# Reshaping a minibinder against pyridoxamine 5'-phosphate oxidase

The binder covered a patch of β-strands and adjoining loops on pyridoxamine 5'-phosphate oxidase from Streptomycetaceae. This surface mixed valine, alanine and methionine side chains with hydroxyl groups and exposed backbone.

Target sequence: MTASFHQTASPTEQLGRQEALALLGSVPIGRLVFSHQALPAVRPVNHVLLDDFVVIRAHHGAALLGPARDGAVVAYEADAFDVERRTGWSVVVTGAARIVTDPRLRRRYRDAVEPWVGGGMTHVVSIGLDMVTGFRIHPRPGG

Starting binder sequence: MSREAKEDLRSLIRLLRKAMSQPQNVVFKHLVVGLIRDHLAMNGVDDEAITRKLEEAERVIPYDAARAERIGEELIALLKRYL

Structure prediction before any mutation:
Amino acid sequence: MTASFHQTASPTEQLGRQEALALLGSVPIGRLVFSHQALPAVRPVNHVLLDDFVVIRAHHGAALLGPARDGAVVAYEADAFDVERRTGWSVVVTGAARIVTDPRLRRRYRDAVEPWVGGGMTHVVSIGLDMVTGFRIHPRPGG
Amino acid sequence: MSREAKEDLRSLIRLLRKAMSQPQNVVFKHLVVGLIRDHLAMNGVDDEAITRKLEEAERVIPYDAARAERIGEELIALLKRYL
């Protein structure tokens, strides 16, 4: 990024909860951030927003299943940026990750998340929407 | 503090308690402490006791999960004064 002293930076706006969630729901891919062996781990995954959760699928054996079994606090980030215009948005949800065990709910959520990789057993993980933060970078003012 | 800001503070308190109860979730203990600091700043809360407790939490979180959890409960008691 350029030094703000010598250039007009693009204006940023902090997002309200409703707008942030609408943006998060408008893209199919985000990044789950969780603790693995006391260090941060980041995994890109497909998601949907359903029933006040971020819902993802995880293959059997995925590292993120440990935190999900434990109800661990995690973060989920999604974004969309236009590199040439230097505009876009980013949203982070912070909440507990849980494996969905109710069979009816698990099937409904699994079917809603578009499969990225075929085959194998999958688990459905929900992430609570306890805190939602985000920002938008607007185009530079013309006037 | 507005009703919305208080609702967010309640969510942050729940997240802090949960993260502090998870000994191996060091990264997210720090994250939630940071979210609390930012939330208070955005809502004009300048409370010296809370600031000192946040700093204490940050120092202890990497090294002593049990002590971090006790500090978390002390911080929660202070934060509840703003609900």

Every structure here, and every gain, loss or lack of change, was estimated by computation rather than measured.

On the binder's first helix, Asp8, Ser11 and Leu12 met target Asp130 or Met131, while Leu15, Lys18 and Ala19 gathered around target Val73. Binder Gln22 and Asn25 made hydrogen bonds from the connecting loop, and Val27, Phe28 and Leu35 supplied the second helix's contacts. Each trial was made from, and compared with, the best design so far, called the parent. Replaced residues always belong to the binder.

## Trial 1: Asp8→Tyr

Asp8, which rested against target Met131, became tyrosine. Computed binding went down sharply. The variant had no reliable placement, perhaps because the ring was too bulky here.

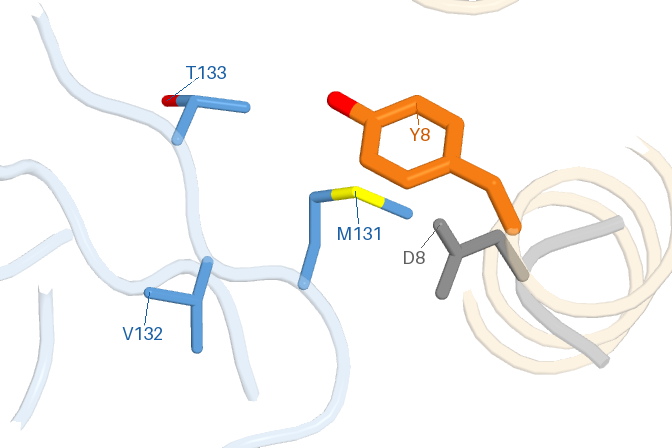
Asp8→Tyr is shown with the old side chain gray, the new one orange, and target Met131, Val132 and Thr133 blue. Here and below, any dashes link polar atoms that lie close in one sampled model; some don't hold up in repeat predictions, and the text doesn't count them.

## Trial 2: Leu35→Asp

Aspartate replaced Leu35, which lay against target Thr94. The calculation strongly disfavored it. No dependable complex emerged, plausibly because burying a charge costs it its surrounding water.

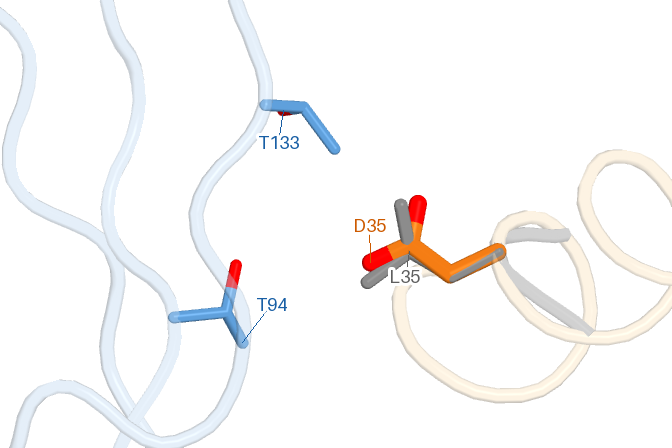
Leu35→Asp is overlaid on the parent's pose near target Thr94 and Thr133.

## Trial 3: Asp8→Asn + Leu15→Ser

Asparagine replaced Asp8 beside target Met131, and serine replaced Leu15, which spanned target Val73, Thr94, Gly95 and Asp130. The result was a much poorer predicted binder. Its position was uncertain; lost leucine packing was a likely cause, though the replacements were not separated.

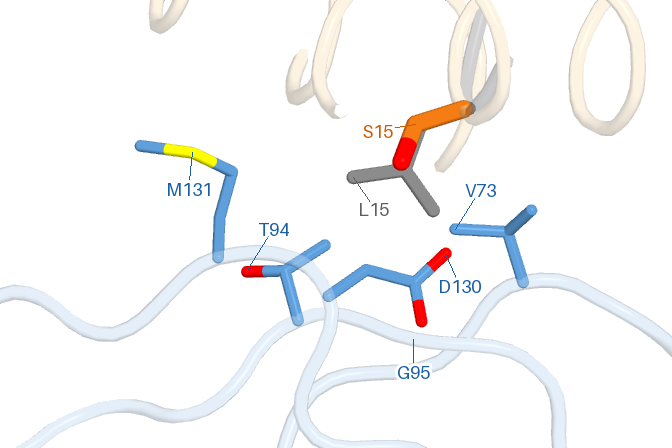
Leu15→Ser is overlaid on the parent's pose among target Val73, Thr94, Gly95 and Asp130.

## Trial 4: Phe28→Met

Phe28, covering target strand residues Val33, Phe34, Val73, Val74 and Ala75, became methionine. Computed binding went up greatly, and this variant became the parent.

Met28 touched target Val73 and Val74, while binder Val27 gained packing and a backbone hydrogen bond with target Ser35. A flexible, nonpolar side chain may have let the helix settle better than the rigid ring allowed, despite touching less of the target itself.

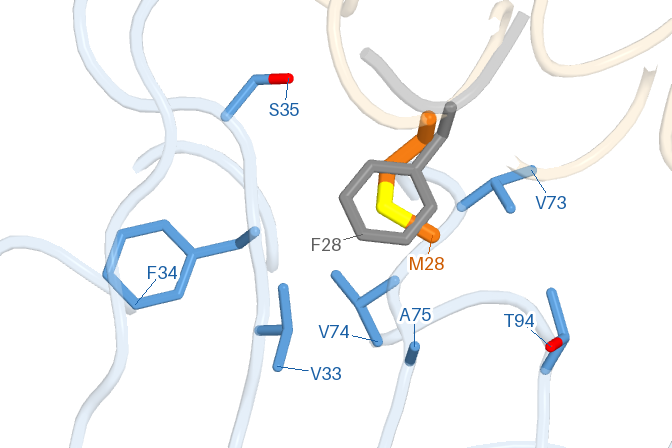
Phe28→Met is shown with target Val33, Phe34, Ser35, Val73, Val74 and Ala75.

## Trial 5: Gln22→Met

Loop residue Gln22 touched target Ala72 and hydrogen-bonded to the target backbone at Gly71 and Val73. Replacing it with methionine was predicted to be harmful. Met22 lay against target Asp70 and Ala72, and binder Leu31 gained contact with target Thr94. However, binder Asn25 lost its bond to target Val73, and binder Val27 its packing against target Ser35. The glutamine amide probably held the loop in place.

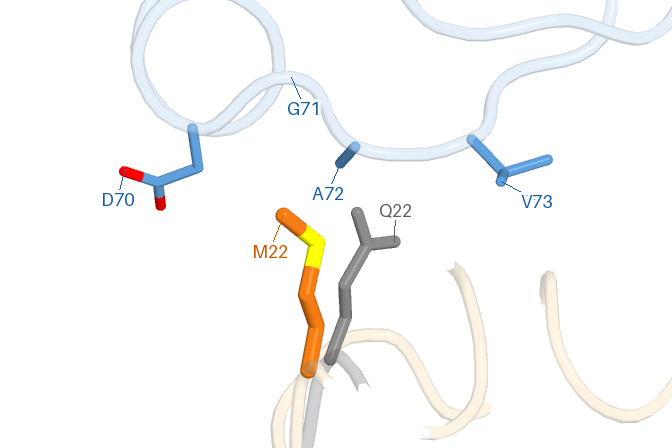
Gln22→Met appears beside target Asp70, Gly71, Ala72 and Val73.

## Trial 6: Leu35→Pro

Proline took the place of Leu35 against target Thr94. This was expected to hurt badly. The binder could not be placed reliably, probably because proline, lacking a backbone NH, disturbed the helix.

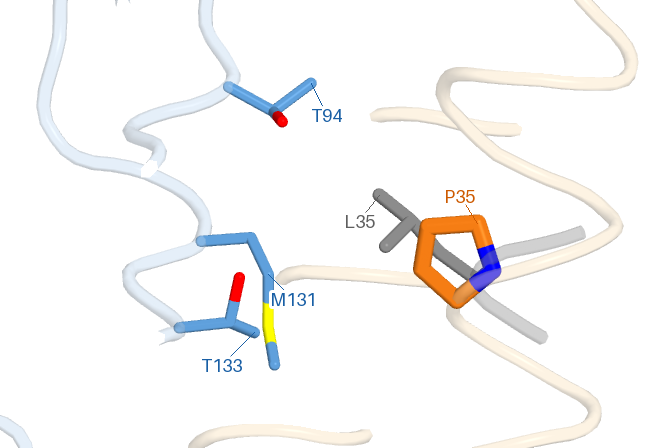
Leu35→Pro appears near target Thr94, Met131 and Thr133.

## Trial 7: Gln22→Val + Gln24→Met

Valine replaced Gln22, the partner of the target backbone at Gly71 and Val73, and methionine replaced Gln24, which grazed target Ser35 and Ala38. The pair was heavily disfavored by the calculation. Met24 reached target Gln37 and Ala38, and binder Val26 also met that alanine, but Val22 made no lasting contact. Binder Asn25 and Val27 suffered the same losses as in trial 5, again suggesting that the loop needed the Gln22 amide.

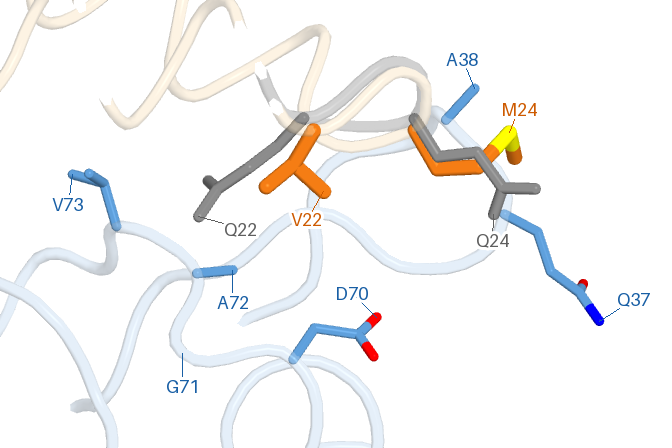
Gln22→Val + Gln24→Met is shown with target Gln37, Ala38, Gly71 and Val73.

## Trial 8: Met28→Asn + Leu35→Thr

Met28, on target Val73 and Val74, became asparagine, and Leu35, on target Thr94, became threonine. Computed binding fell steeply. No convincing arrangement remained, possibly because the shorter, more polar residues eroded the second helix's hydrophobic face.

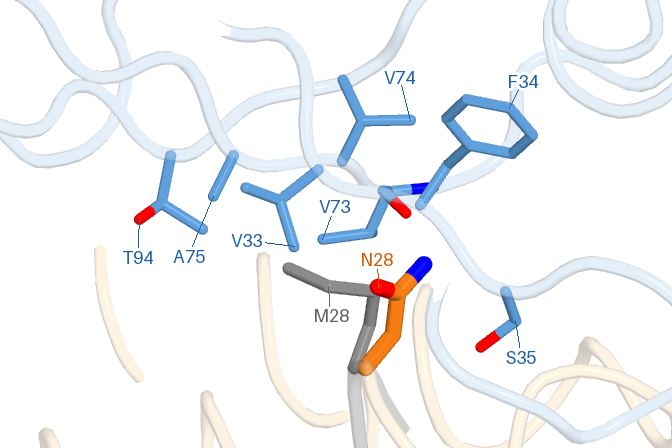
Met28→Asn is overlaid on the parent's pose near target Val33, Val73, Val74 and Ala75.

## Trial 9: Val26→Thr

Val26, which only brushed target Ser35 and Ala38, became threonine. The replacement was predicted to be harmless but no improvement, so the parent stayed. Thr26 still grazed target Ser35, and this edge position apparently tolerated a polar residue of similar shape.

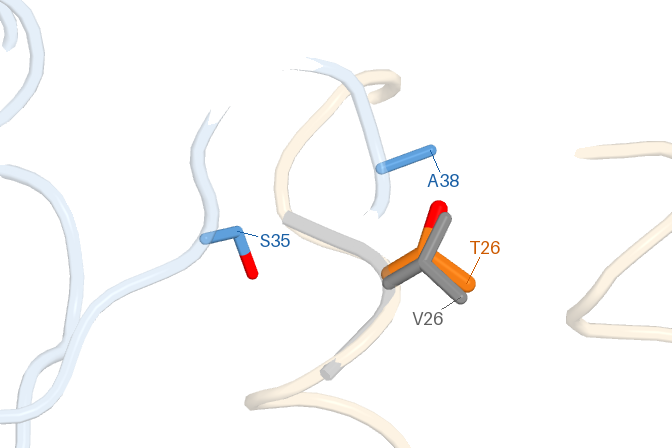
Val26→Thr appears beside target Ser35 and Ala38.

## Trial 10: Val27→Met + Met42→Tyr

Methionine replaced Val27, which contacted target Ser35, Leu39 and Pro40, and tyrosine replaced Met42, which skimmed target Gln14. This gave a poorer predicted binder. Tyr42 leaned on target Gln14, while Met27 touched target Phe34 and Pro40 without the backbone bond to target Ser35. That loss may have outweighed the new packing.

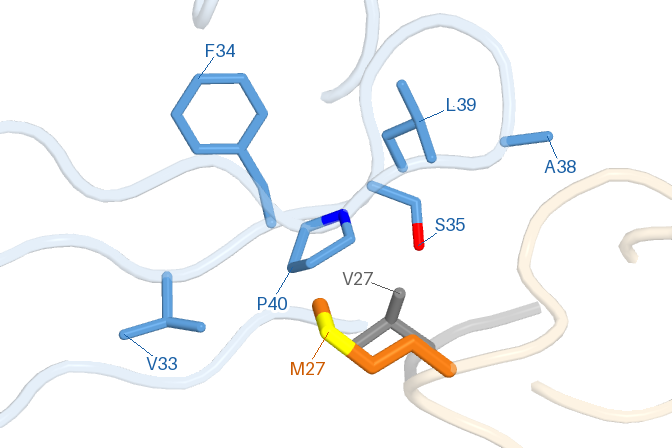
Val27→Met is shown with target Phe34, Ser35, Leu39 and Pro40.

## Trial 11: Asp8→Gln

Asp8, next to target Met131, became glutamine. The calculation disfavored the change. Gln8 kept that contact and binder Val26 gained one with target Ala38, so the contacts did not explain the decline.

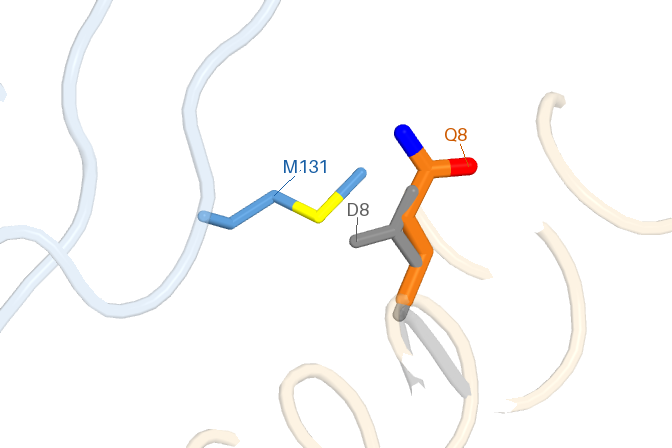
Asp8→Gln appears beside target Met131.

## Trial 12: Leu15→Tyr

Tyrosine replaced Leu15 amid target Val73, Thr94, Gly95 and Asp130. It was predicted to be very harmful. No trustworthy pose resulted, suggesting that the ring did not fit the space leucine had filled.

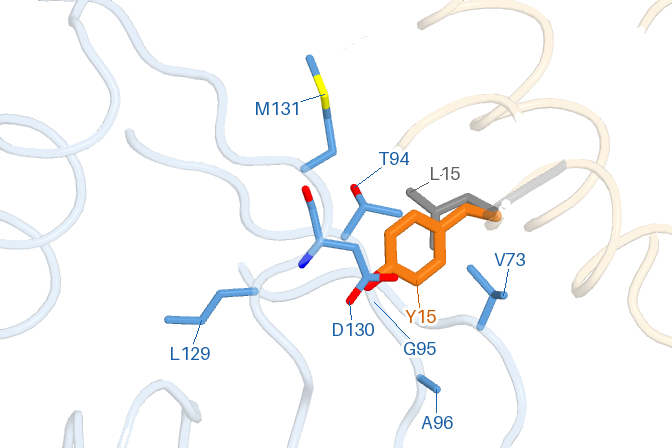
Leu15→Tyr is overlaid on the parent's pose among target Val73, Thr94, Gly95 and Asp130.

## Trial 13: Leu12→Met + Leu15→Gly

Leu12, against target Met131, became methionine, and Leu15, between target Val73, Thr94 and their neighbours, became glycine. Computed binding dropped far below the parent's. The complex was poorly defined. Glycine removes packing and destabilizes helices, making it the likelier culprit, although Met12 was not tested alone.

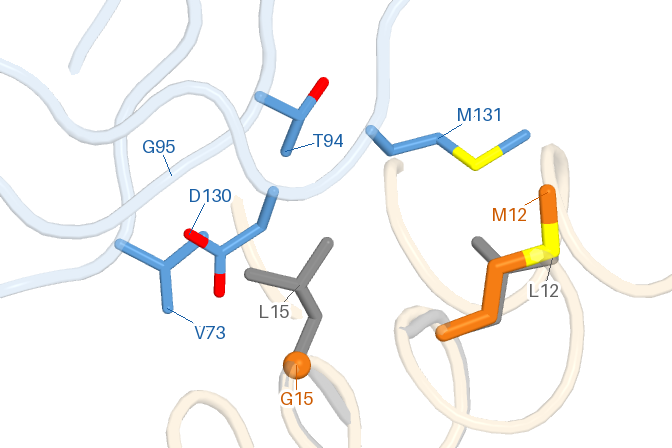
Leu12→Met + Leu15→Gly is overlaid on the parent's pose near target Val73, Thr94 and Met131.

## Trial 14: Val32→Trp

Val32, in light contact with target Val73 and Thr94, became tryptophan. This was expected to hurt severely. The binder found no clear seat, perhaps because the gap beside valine was too small for an indole ring.

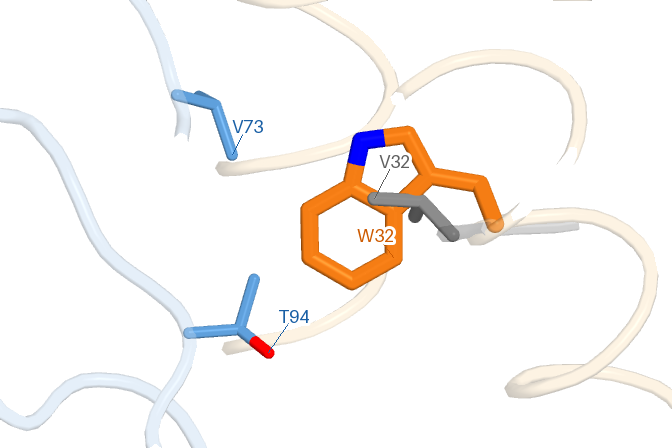
Val32→Trp appears near target Val73 and Thr94.

## Trial 15: Lys18→Thr

Threonine replaced Lys18, which touched target Val73 and Ala96 and lay near the similarly positive target Arg98. Computed binding was essentially unchanged, and the parent was kept. Thr18 touched only target Val73, so relief of repulsion may have offset lost packing.

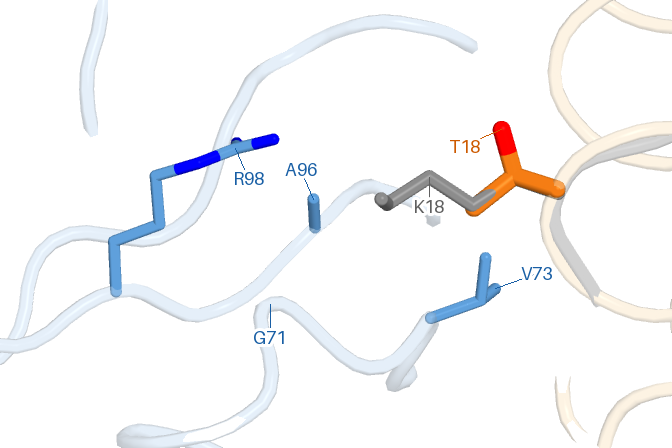
Lys18→Thr is shown with target Val73, Ala96 and Arg98.

## Trial 16: Asp8→Gln + Ser11→Asn

Asp8, on target Met131, became glutamine, and Ser11, hydrogen-bonded to the backbone of target Asp130, became asparagine. The variant was a poorer predicted binder. Both interactions survived, leaving the decline unexplained, but Gln8 had been disfavored alone, so Asn11 could not be singled out.

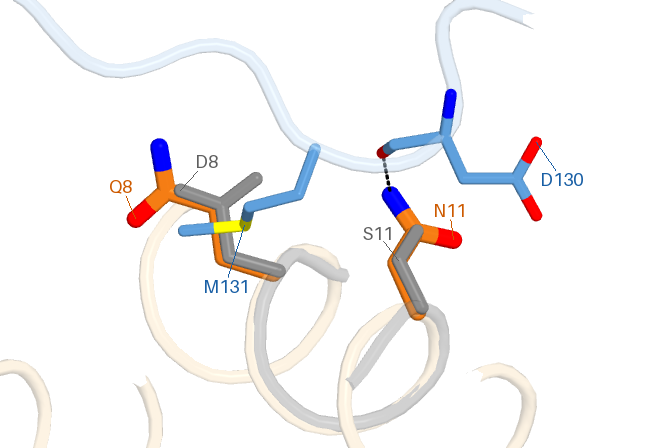
Asp8→Gln + Ser11→Asn appears beside target Asp130 and Met131.

## Trial 17: Glu7→Arg + Leu31→His

Arginine replaced Glu7, which had no consistent target contact, and histidine replaced Leu31, which skimmed target Ala75 and Thr94. The calculation favored the pair, and both were carried into the new parent.

His31 lay against target Thr94 and hydrogen-bonded to it, while Arg7 just reached target Arg17. Histidine's ring can both cover a threonine and pair with its hydroxyl, which may explain the gain, but neither replacement was isolated.

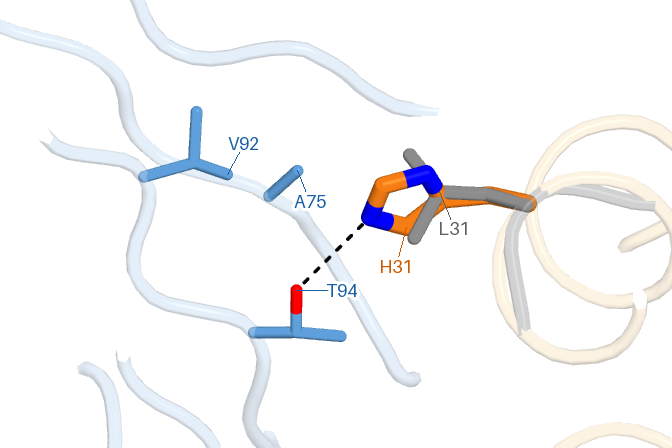
Leu31→His is shown with target Ala75, Val92 and Thr94.

## Trial 18: Ser11→His + His31→Tyr

Ser11, bonded to the backbone of target Asp130, became histidine, and His31, bonded to target Thr94, became tyrosine. Together they were predicted to be highly harmful. Each touched its former partner without a hydrogen bond, while binder Met28 and Met42 lost contact with target Val33 and Gln14, respectively. The larger side chains probably could not reproduce the bonding geometry.

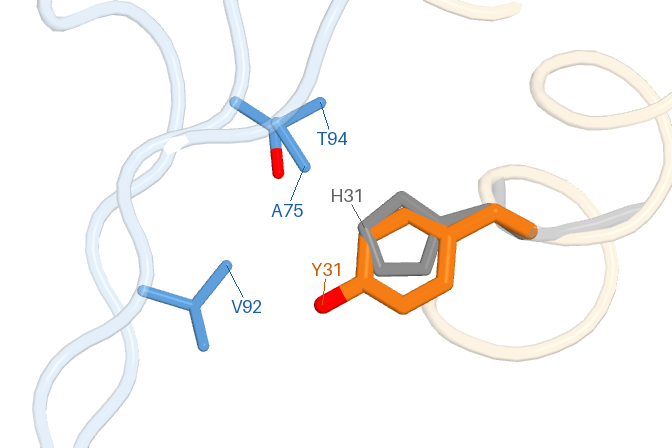
His31→Tyr appears near target Ala75, Val92 and Thr94.

## Trial 19: Met28→Phe + Val32→Lys

Met28, now touching target Val33, Val73, Val74 and Ala75, returned to phenylalanine, and Val32, grazing target Val73 and Thr94, became lysine. Computed binding went down drastically. No reliable pose remained. Phenylalanine had already fared worse than methionine, and a partly buried lysine may have added to the cost.

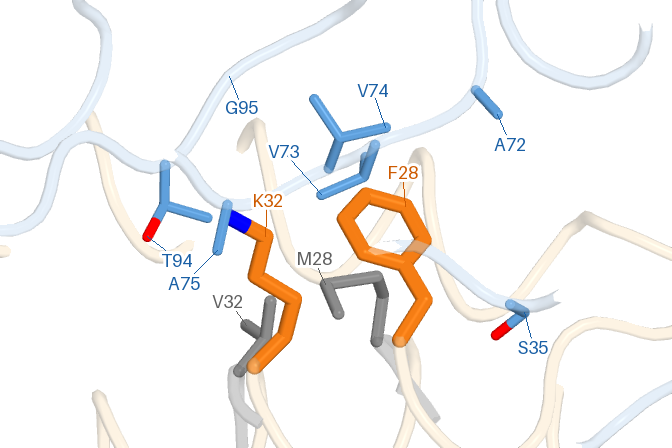
Met28→Phe + Val32→Lys is overlaid on the parent's pose near target Val73, Val74, Ala75 and Thr94.

## The final design: Glu7→Arg + Phe28→Met + Leu31→His

The best design overall came from trial 17. It was a far better predicted binder than the start, with a confidently modelled interface.

Final binder sequence: MSREAKRDLRSLIRLLRKAMSQPQNVVMKHHVVGLIRDHLAMNGVDDEAITRKLEEAERVIPYDAARAERIGEELIALLKRYL

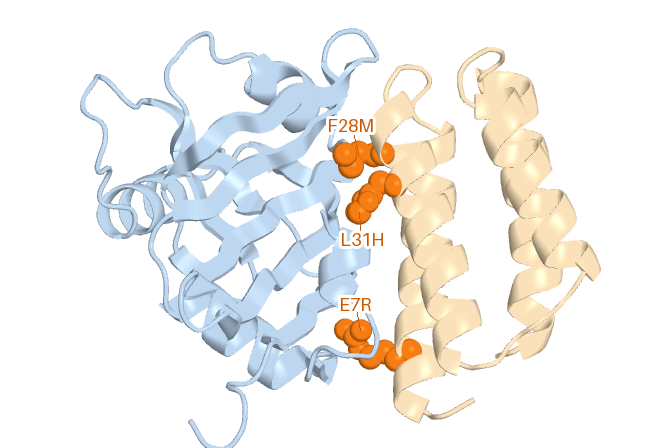
The final complex shows the target pale blue, the binder pale orange, and side chains differing from the start as orange spheres.

## What this target wants from a binder

The predictions favored well-fitted nonpolar side chains over the strands around target Val73 and Thr94: leucine at binder positions 15 and 35, small valine at 32, and methionine rather than phenylalanine at 28.

Around this core, they favored hydrogen bonds from binder Gln22 and Ser11 to the target backbone, from binder Asn25 and the Val27 backbone to target Ser35, and from binder His31, introduced alongside Arg7, to target Thr94. Aspartate was preferred at binder position 8, while positions 18 and 26 tolerated threonine.

The calculations argued against aromatic bulk at binder positions 8, 15 and 32, aspartate or proline at 35, and trading the loop's hydrogen bonds for extra hydrophobic contact.